# Nanobody design against a Listeria DUF1433 protein

The target is a DUF1433 domain-containing protein from Listeria floridensis.

Target sequence: MKNQEKELIQEQKPRIEKFLNYNFNNIKSISLTNTYTNPTGVVHIEGYINDDKKLWIDAAVSGKNGVEVVNVTNYIDDHYVKPQYRYKFKNVTDIETEEKAKKKESSSTTTPKKRTFSSRYLR

Starting nanobody, numbered sequentially like the target: QVQLVESGGGLVQAEGSLRLSCLVSGDTFHSFGMGWYRQAPGKQREFVARIFLGGLTEYADSVRGRFTISKDNSKKTLYLQMGSLQPEDTAVYYCRLRSEEDYWGQGTQVTVSS

The predicted pose of the binder on its target:
């Protein structure tokens, strides 16, 4: 078997980890277990966090660059979400854009801008 | 742009049944988990049930065994089959889709009389 499932999981795992760590507290480990295809042909990656299979996660590989948002159980959303992201997550593309802006700012100046990360967050 | 429209609420006798529907506009129906919440007068909105695209379901303890969440992909419709209804189930029931943004319907009233 060519394990295209394992290759997709390995490719997308950094994006899944980035989303979860940015939007949630208490992410101690992330296990990605399998894939399936939804009715519209979009591939999903399933898994769980913190060695607890009841802390279920599900990520659609749906964006231009892959995963943008990870679905989580109600328990994860209720107990682990960072308060500022409770009503709107930051997607992976936006996180990456923010990280590139901070890296560029710190390499060209010693006075980082601290008042804004995203205009939507401060509304 | 996502819209969620609930229907199927009404007045029912205790021990009766109802089926709620939530029609979803937009493409997110196939990419994100969906659920039902409810709010009784003077109380905070509470979780009822959630379904993931892979078929995993979650239920509040208060409804486990009595309510069944399901979906019809061809109709882009989420369902809540409610059985063995009690007066304590009286509430406005809301459909929710949690994507990057948090989408809620306007709700449908369920009233269970004794």
């Amino acid at each position: 078997m060519k394990n295209q499932e394992k290759e997709l999981i390995q490719e997308q795992k950094p994006r899944i980890e980035k989303f979860l760590n940015y939007n949630f507290n208490n992410i101690k480990s992330i296990s990605l277990t399998n894939t399936y295809t939804n009715p519209t042909g979009v591939v999903h990656i399933e898994g769980y966090i913190n060695d607890d299979k009841k802390l279920w996660i599900d990520a659609a590989v749906s964006g231009k660059n892959g995963v943008e948002v990870v679905n989580v159980t109600n328990y994860i959303d209720d107990h682990y979400v960072k308060p500022q992201y409770r009503y709107k997550f930051k997607n992976v593309t936006d996180i990456e854009t923010e990280e590139k802006a901070k890296k560029k700012e710190s390499s060209s100046t010693t006075t980082p801008k601290k008042r804004t990360f995203s205009s939507r967050y401060l509304r | 742009q996502v819209q969620l429209v609930e229907s199927g609420g009404g007045l029912v006798q205790a021990e009766g049944s109802l089926r709620l529907s939530c029609l979803v506009s937009g493409d997110t129906f196939h990419s994100f988990g969906m659920g039902w919440y409810r709010q009784a007068p003077g109380k905070q909105r509470e979780f009822v049930a959630r379904i993931f695209l892979g078929g995993l379901t979650e239920y509040a303890d208060s409804v486990r065994g009595r309510f069944t969440i399901s979906k019809d992909n061809s109709k882009k419709t989420l369902y809540l089959q409610m059985g063995s209804l009690q007066p304590e189930d009286t509430a406005v029931y809301y459909c929710r889709l949690r994507s990057e943004e948090d989408y809620w319907g306007q709700g449908t009233q369920v009233t269970v009389s004794s």

All structures and outcomes here are computed rather than measured, with changes in binding reflecting how a structure prediction model rates each variant's interface.

## The target's Asn74 and Asp77

The first design makes the edit R96Y in the nanobody's CDR3, where Arg96 forms a salt bridge with the target's Asp77. It ranks far worse than the starting sequence, which remains the baseline. The model cannot place it on the target with confidence, probably because neutral tyrosine cannot replace the charge pairing.

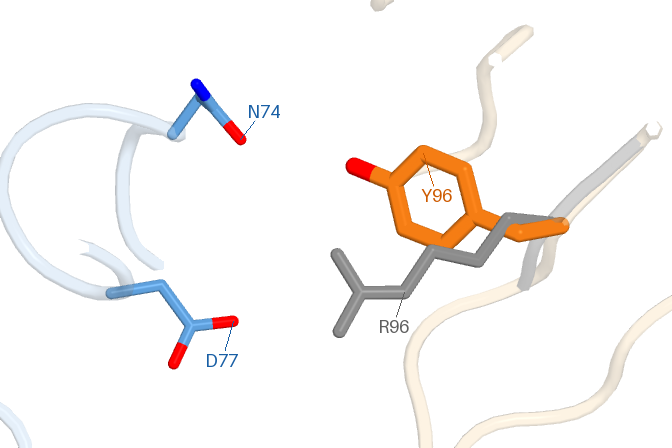
R96Y overlaid on the baseline pose near the target's Asn74 and Asp77, with the old side chain gray, the new one orange and target residues blue. Each close-up shows one of several predicted models, with close polar atoms joined by dashes; the text goes by what most predictions agree on, which may be fewer bonds.

E58P changes a CDR2 glutamate that rests against the target's Thr73 and Asn74 and hydrogen bonds to the Asn74 backbone. This design ranks worse. Pro58 makes no consistent contact, and although the binder's Arg50 gains a hydrogen bond to Asn74, its Phe32 loses contact with the target's Asn71. Proline seems to lack the reach and polar tip needed here.

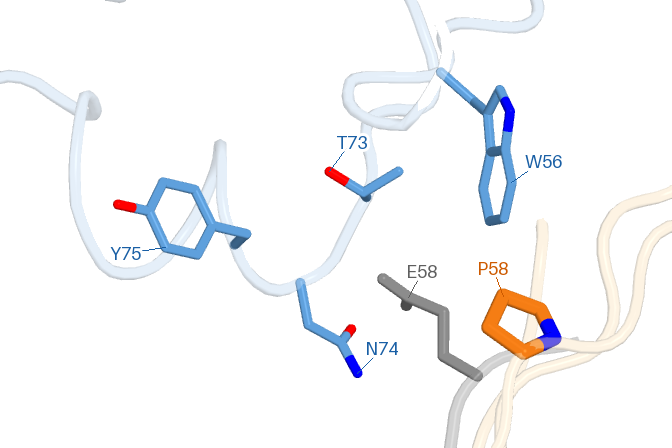
E58P beside the target's Thr73, Asn74 and Tyr75.

## CDR2 against the target's Trp56

Also in CDR2, F52I replaces a ring lying against the target's Trp56, Asp58, Val72 and Thr73. The result ranks far worse, with no reliable binding mode. Isoleucine is still hydrophobic, but its branch next to the backbone may fit this loop poorly.

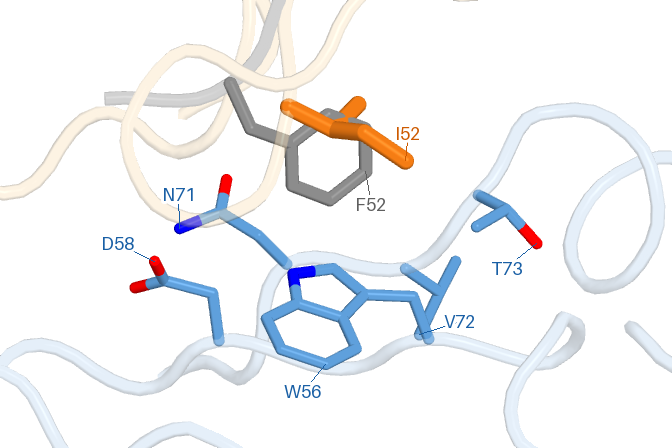
F52I overlaid on the baseline pose near the target's Trp56, Asp58, Val72 and Thr73.

## CDR3 along the target's Tyr85 to Asp94

E100G removes a CDR3 side chain that touches the target's Lys88 and Asn91, hydrogen bonds to Asn91 and sits near the like-charged Asp94. The binder's backbone here also hydrogen bonds to that of the target's Phe89. The design ranks far worse and has no dependable pose. Glycine could still make the backbone bond, so lost packing or extra flexibility is the likelier cause.

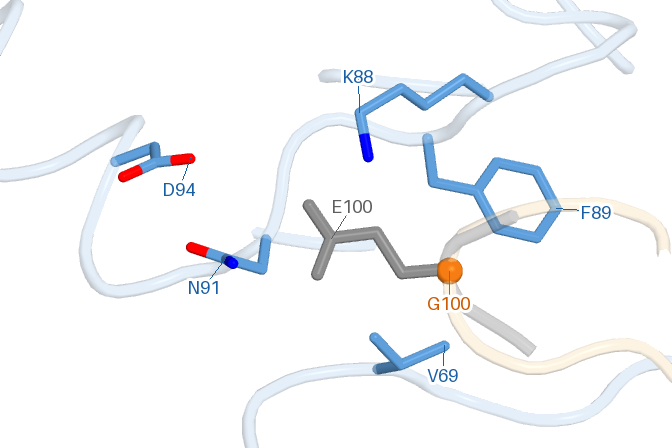
E100G overlaid on the baseline pose near the target's Lys88, Phe89 and Asn91.

E100R reverses the charge of that glutamate beside the target's Asp94. It also ranks far worse, and the predicted complex is uncertain. Any attraction to Asp94 may be outweighed by placing a long, positive side chain near the target's Lys88.

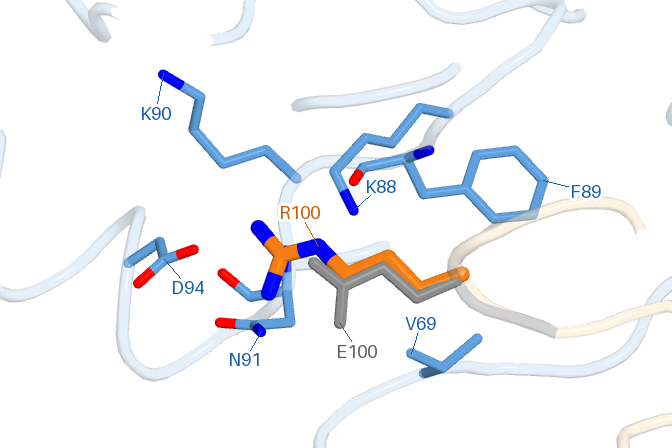
E100R overlaid on the baseline pose near the target's Lys88, Lys90 and Asp94.

E100Q keeps the shape that fits against the target's Lys88 and Asn91 while removing the charge. Again the ranking is far worse, with no trustworthy pose. The contacts do not explain so large a drop from so mild an edit.

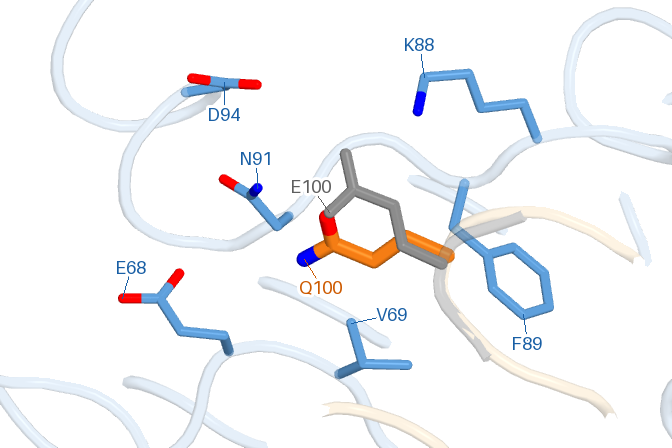
E100Q overlaid on the baseline pose near the target's Lys88, Asn91 and Asp94.

The binder's Arg98 forms a salt bridge with the target's Asp77, hydrogen bonds to the backbone of Tyr85 and Arg86, and leans on Phe89. With R98W, the design ranks far worse and cannot be docked confidently. Tryptophan offers surface for packing, but probably cannot stand in for a charged group that donates several hydrogen bonds.

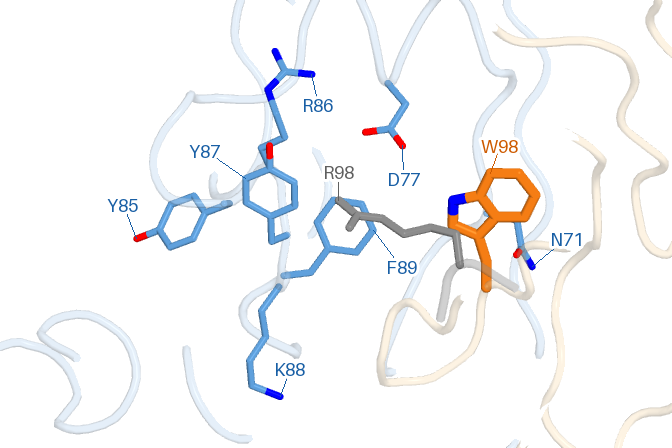
R98W overlaid on the baseline pose near the target's Asp77, Tyr85, Arg86 and Phe89.

## Backbone contacts and polar pairing across the CDRs

G54I adds a side chain to the CDR2 glycine whose backbone hydrogen bonds to the target's Tyr36. It ranks far worse, leaving the binding mode unresolved. The loop may need a backbone shape that glycine adopts easily, or there may be no room for isoleucine.

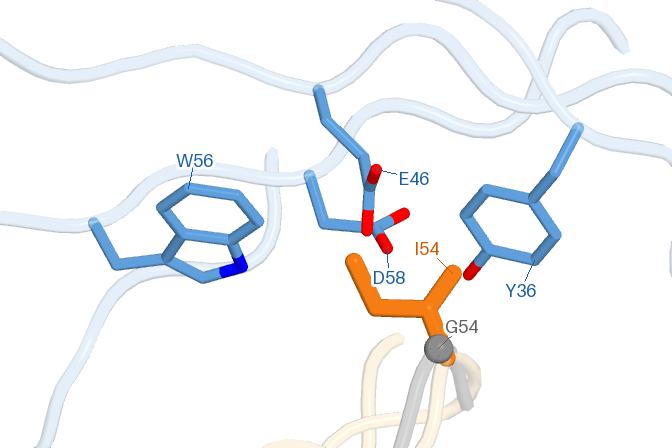
G54I overlaid on the baseline pose near the target's Tyr36, Glu46, Trp56 and Asp58.

Back in CDR3, R98I puts a hydrocarbon in place of the arginine linking the target's Asp77 with the Tyr85 and Arg86 backbone. This one ranks far worse, without a convincing pose. Isoleucine's side chain can make none of those polar bonds, which likely accounts for the drop.

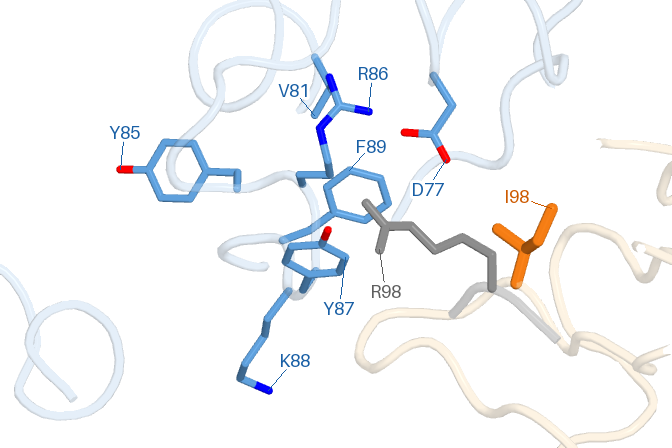
R98I overlaid on the baseline pose near the target's Asp77, Tyr85 and Arg86.

In CDR1, S31Y enlarges a serine whose backbone hydrogen bonds to the target's Asn71. The design ranks far worse, and its placement is unreliable. Tyrosine has the same backbone, so the ring's bulk may be keeping the loop from settling against the target.

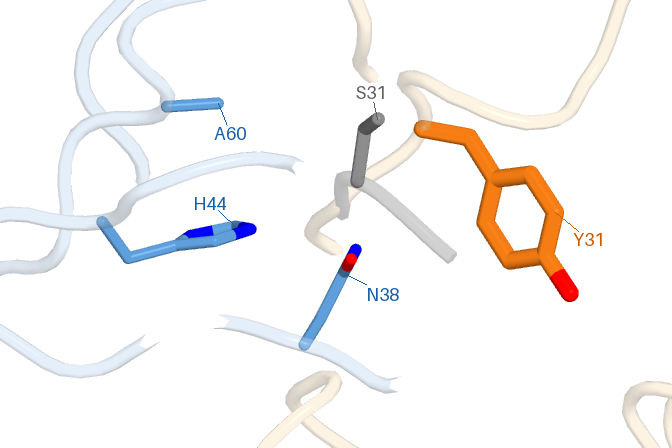
S31Y with the target's Asn38, His44 and Ala60.

R98Y tries a ring with a hydroxyl where the binder's arginine meets the target's Asp77 and Phe89. The ranking is far worse, and no pose emerges clearly. One neutral hydroxyl appears to be a poor substitute for arginine's charge and multiple donors.

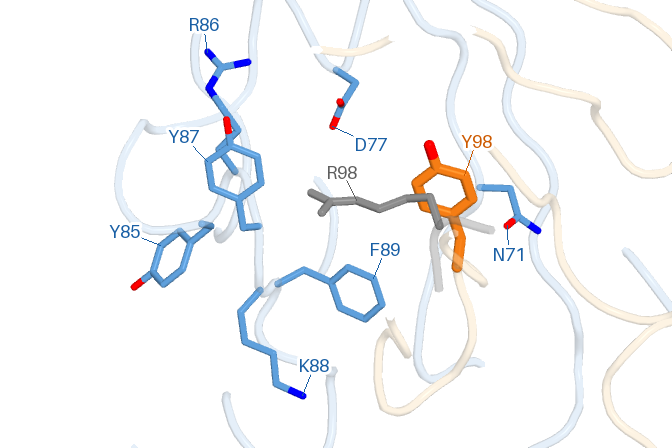
R98Y with the target's Asp77, Tyr85, Arg86 and Phe89.

## The target's His44 and the CDR1 edge

L53P edits a CDR2 leucine whose only target contact is His44. The design ranks far better and becomes the baseline, so subsequent designs carry Pro53.

Proline keeps the His44 contact and also nestles against the target's Asp58 and Asn71. The binder's Arg50 now packs against the target's Asn74 and its Phe52 against Ile57, though its Phe32 loses Asn71. The compact ring plausibly lets CDR2 sit closer, while its restricted backbone holds the loop in a suitable shape.

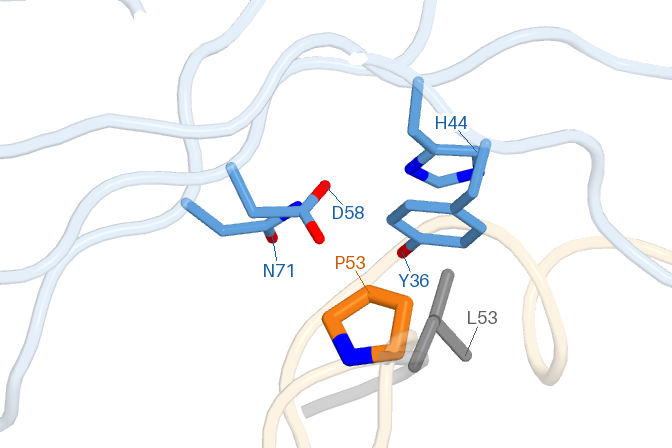
L53P among the target's Tyr36, His44, Asp58 and Asn71.

D27Y changes a CDR1 aspartate that has no lasting target contact. It ranks far worse than the new baseline. Tyr27 finds no steady partner either, but the pose shifts. The binder's His30 loses the target's Asn38 and Pro39, and its Ser31 loses the bond to Asn71. New contacts from the binder's Arg45 to the target's Tyr87, and from Arg96 to Arg86 and Tyr87, apparently do not compensate. Asp27 may help shape CDR1 from outside the interface.

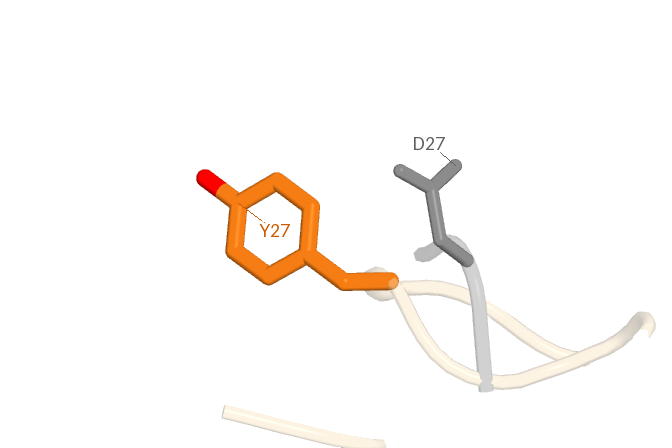
D27Y with the earlier binder overlaid on the new pose and no target residue close enough to draw.

## Side chains facing the target's Asn91, Asn74 and Asp77

E100L makes CDR3 hydrophobic where glutamate touches the target's Lys88 and bonds to Asn91. It ranks about the same, and the baseline keeps Glu100. Leucine preserves the backbone bond to the target's Phe89 and packs against Val69, Phe89, Lys90 and Asn91. That packing, perhaps with relief from repulsion by Asp94, may offset the lost side-chain hydrogen bond. Negative charge is therefore not essential here, although the earlier edits at this position lacked Pro53 and are not directly comparable.

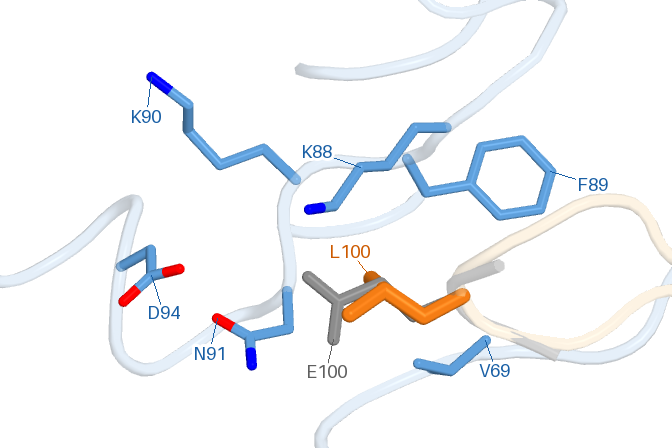
E100L beside the target's Val69, Phe89, Lys90 and Asn91.

E58D shortens the CDR2 glutamate that reaches the target's Thr73 and Asn74. The design ranks worse. Aspartate only grazes Asn74, and the binder's framework Tyr37 loses its hydrogen bond to that residue, while its Arg50 gains contact with Thr73. Since the charge is unchanged, this suggests that reach matters, as the proline edit did.

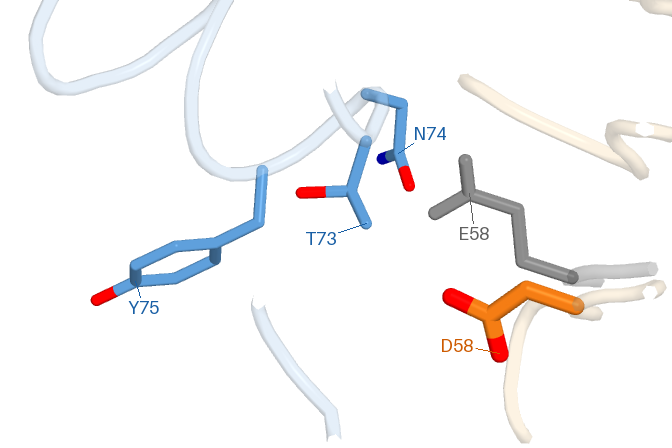
E58D beside the target's Thr73, Asn74 and Tyr75.

R98E reverses the charge of the CDR3 arginine, which in this baseline bonds to the target's Asp77 and the backbone of Tyr85, Arg86 and Tyr87. It ranks far worse, and the model settles on no credible complex. Glutamate would be expected to repel Asp77 and cannot donate hydrogen bonds to backbone carbonyls.

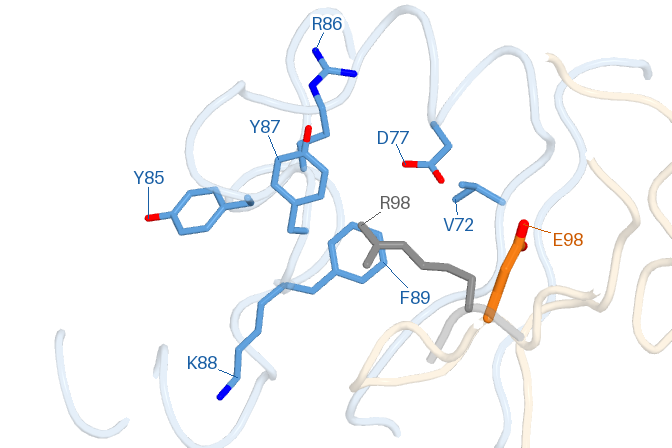
R98E overlaid on the baseline pose near the target's Asp77, Tyr85, Arg86 and Tyr87.

## Around the target's Trp56, Asp58 and Asn71

F52S removes the CDR2 ring that now touches the target's Trp56, Ile57, Asp58, Asn71, Val72 and Thr73. This design ranks better and becomes the baseline, carrying both Ser52 and Pro53.

Serine touches only Trp56, but the binder's Arg50 gains packing against the target's Trp56 and Thr73, and its Tyr37 against Asn74. A small side chain may let these neighbors settle in, which branched isoleucine might not allow. Isoleucine was tried beside Leu53, however, so the benefit could also depend on Pro53.

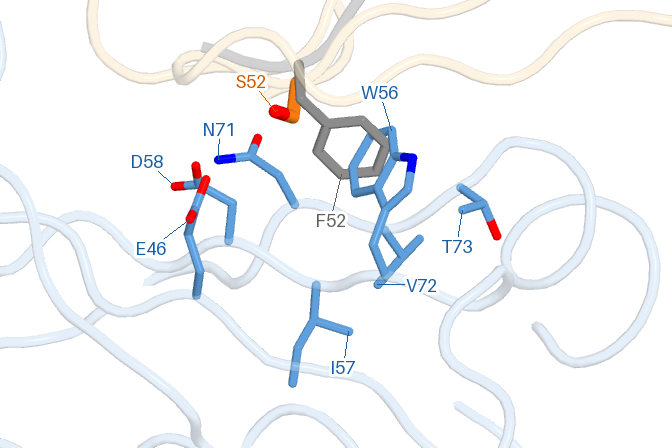
F52S near the target's Trp56, Asp58, Val72 and Thr73.

G33S adds a small side chain to a CDR1 glycine whose backbone bonds to the target's Asn71. The ranking is essentially unchanged, and Gly33 stays. Serine keeps that bond and adds packing against Asn71. The binder's Arg50 gains a salt bridge to the target's Asp77 while its Arg98 loses the bond to Tyr87, so the changes may roughly cancel.

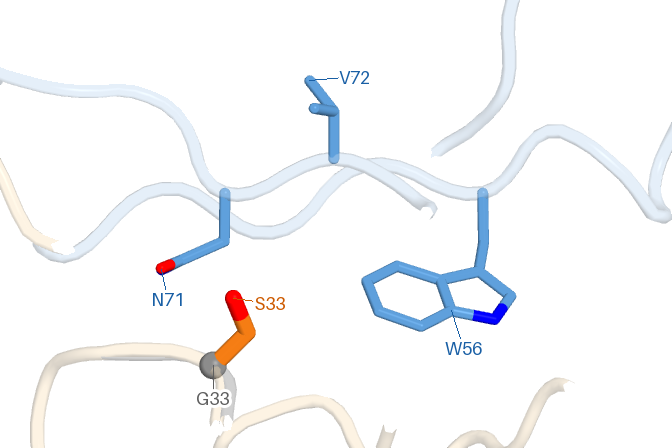
G33S near the target's Trp56, Asn71 and Val72.

P53R replaces the CDR2 proline tucked against the target's His44, Asp58 and Asn71. It ranks far worse, with no well-supported pose. Although Asp58 offers an opposite charge, arginine is probably too large and gives up proline's backbone restraint.

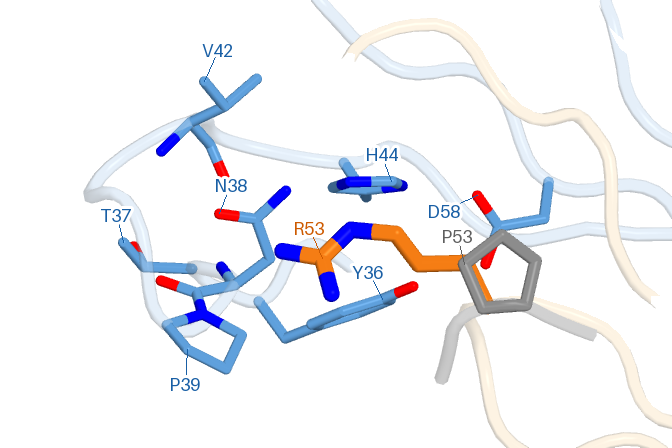
P53R overlaid on the baseline pose near the target's Tyr36, His44 and Asp58.

## The interface as a whole

The best design combines L53P and F52S. It ranks far better than the start, and its interface is predicted with confidence.

Final sequence: QVQLVESGGGLVQAEGSLRLSCLVSGDTFHSFGMGWYRQAPGKQREFVARISPGGLTEYADSVRGRFTISKDNSKKTLYLQMGSLQPEDTAVYYCRLRSEEDYWGQGTQVTVSS

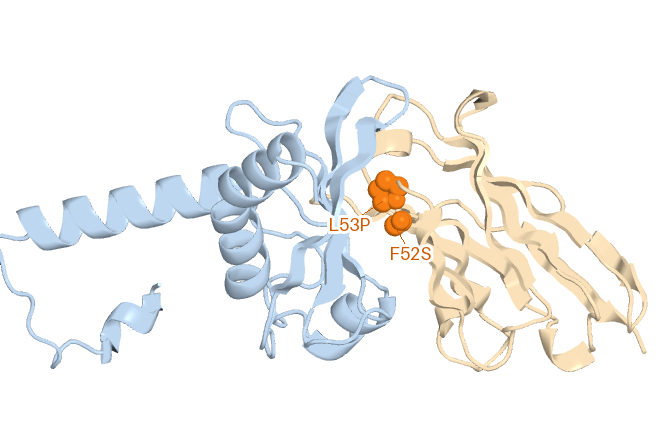
The final complex, with the target pale blue, the binder pale orange and the side chains changed by F52S and L53P as orange spheres.

In CDR3, the predictions favor arginine at binder positions 96 and 98, facing the target's Asp77. Arg98 also bonds to the target's backbone from Tyr85 to Tyr87, and aromatic, aliphatic and acidic replacements all rank far worse. Position 100 holds a backbone bond to the target's Phe89 and accepts glutamate or, with Pro53 present, leucine. Glycine, arginine and glutamine fare badly there in the starting sequence.

In CDR2, the predictions favor compact residues: serine at 52 against the target's Trp56, proline at 53 against His44, Asp58 and Asn71, and glycine at 54 beside Tyr36. Isoleucine at 52 or 54 and arginine at 53 are disfavored. Position 58 prefers glutamate's full length to reach the target's Asn74.

In CDR1, the modelled backbone bonds to the target's Asn71 go with small residues, serine at 31 and glycine or serine at 33. The predictions argue against tyrosine at 31, and also at 27, where an edit can shift the whole pose without touching the target.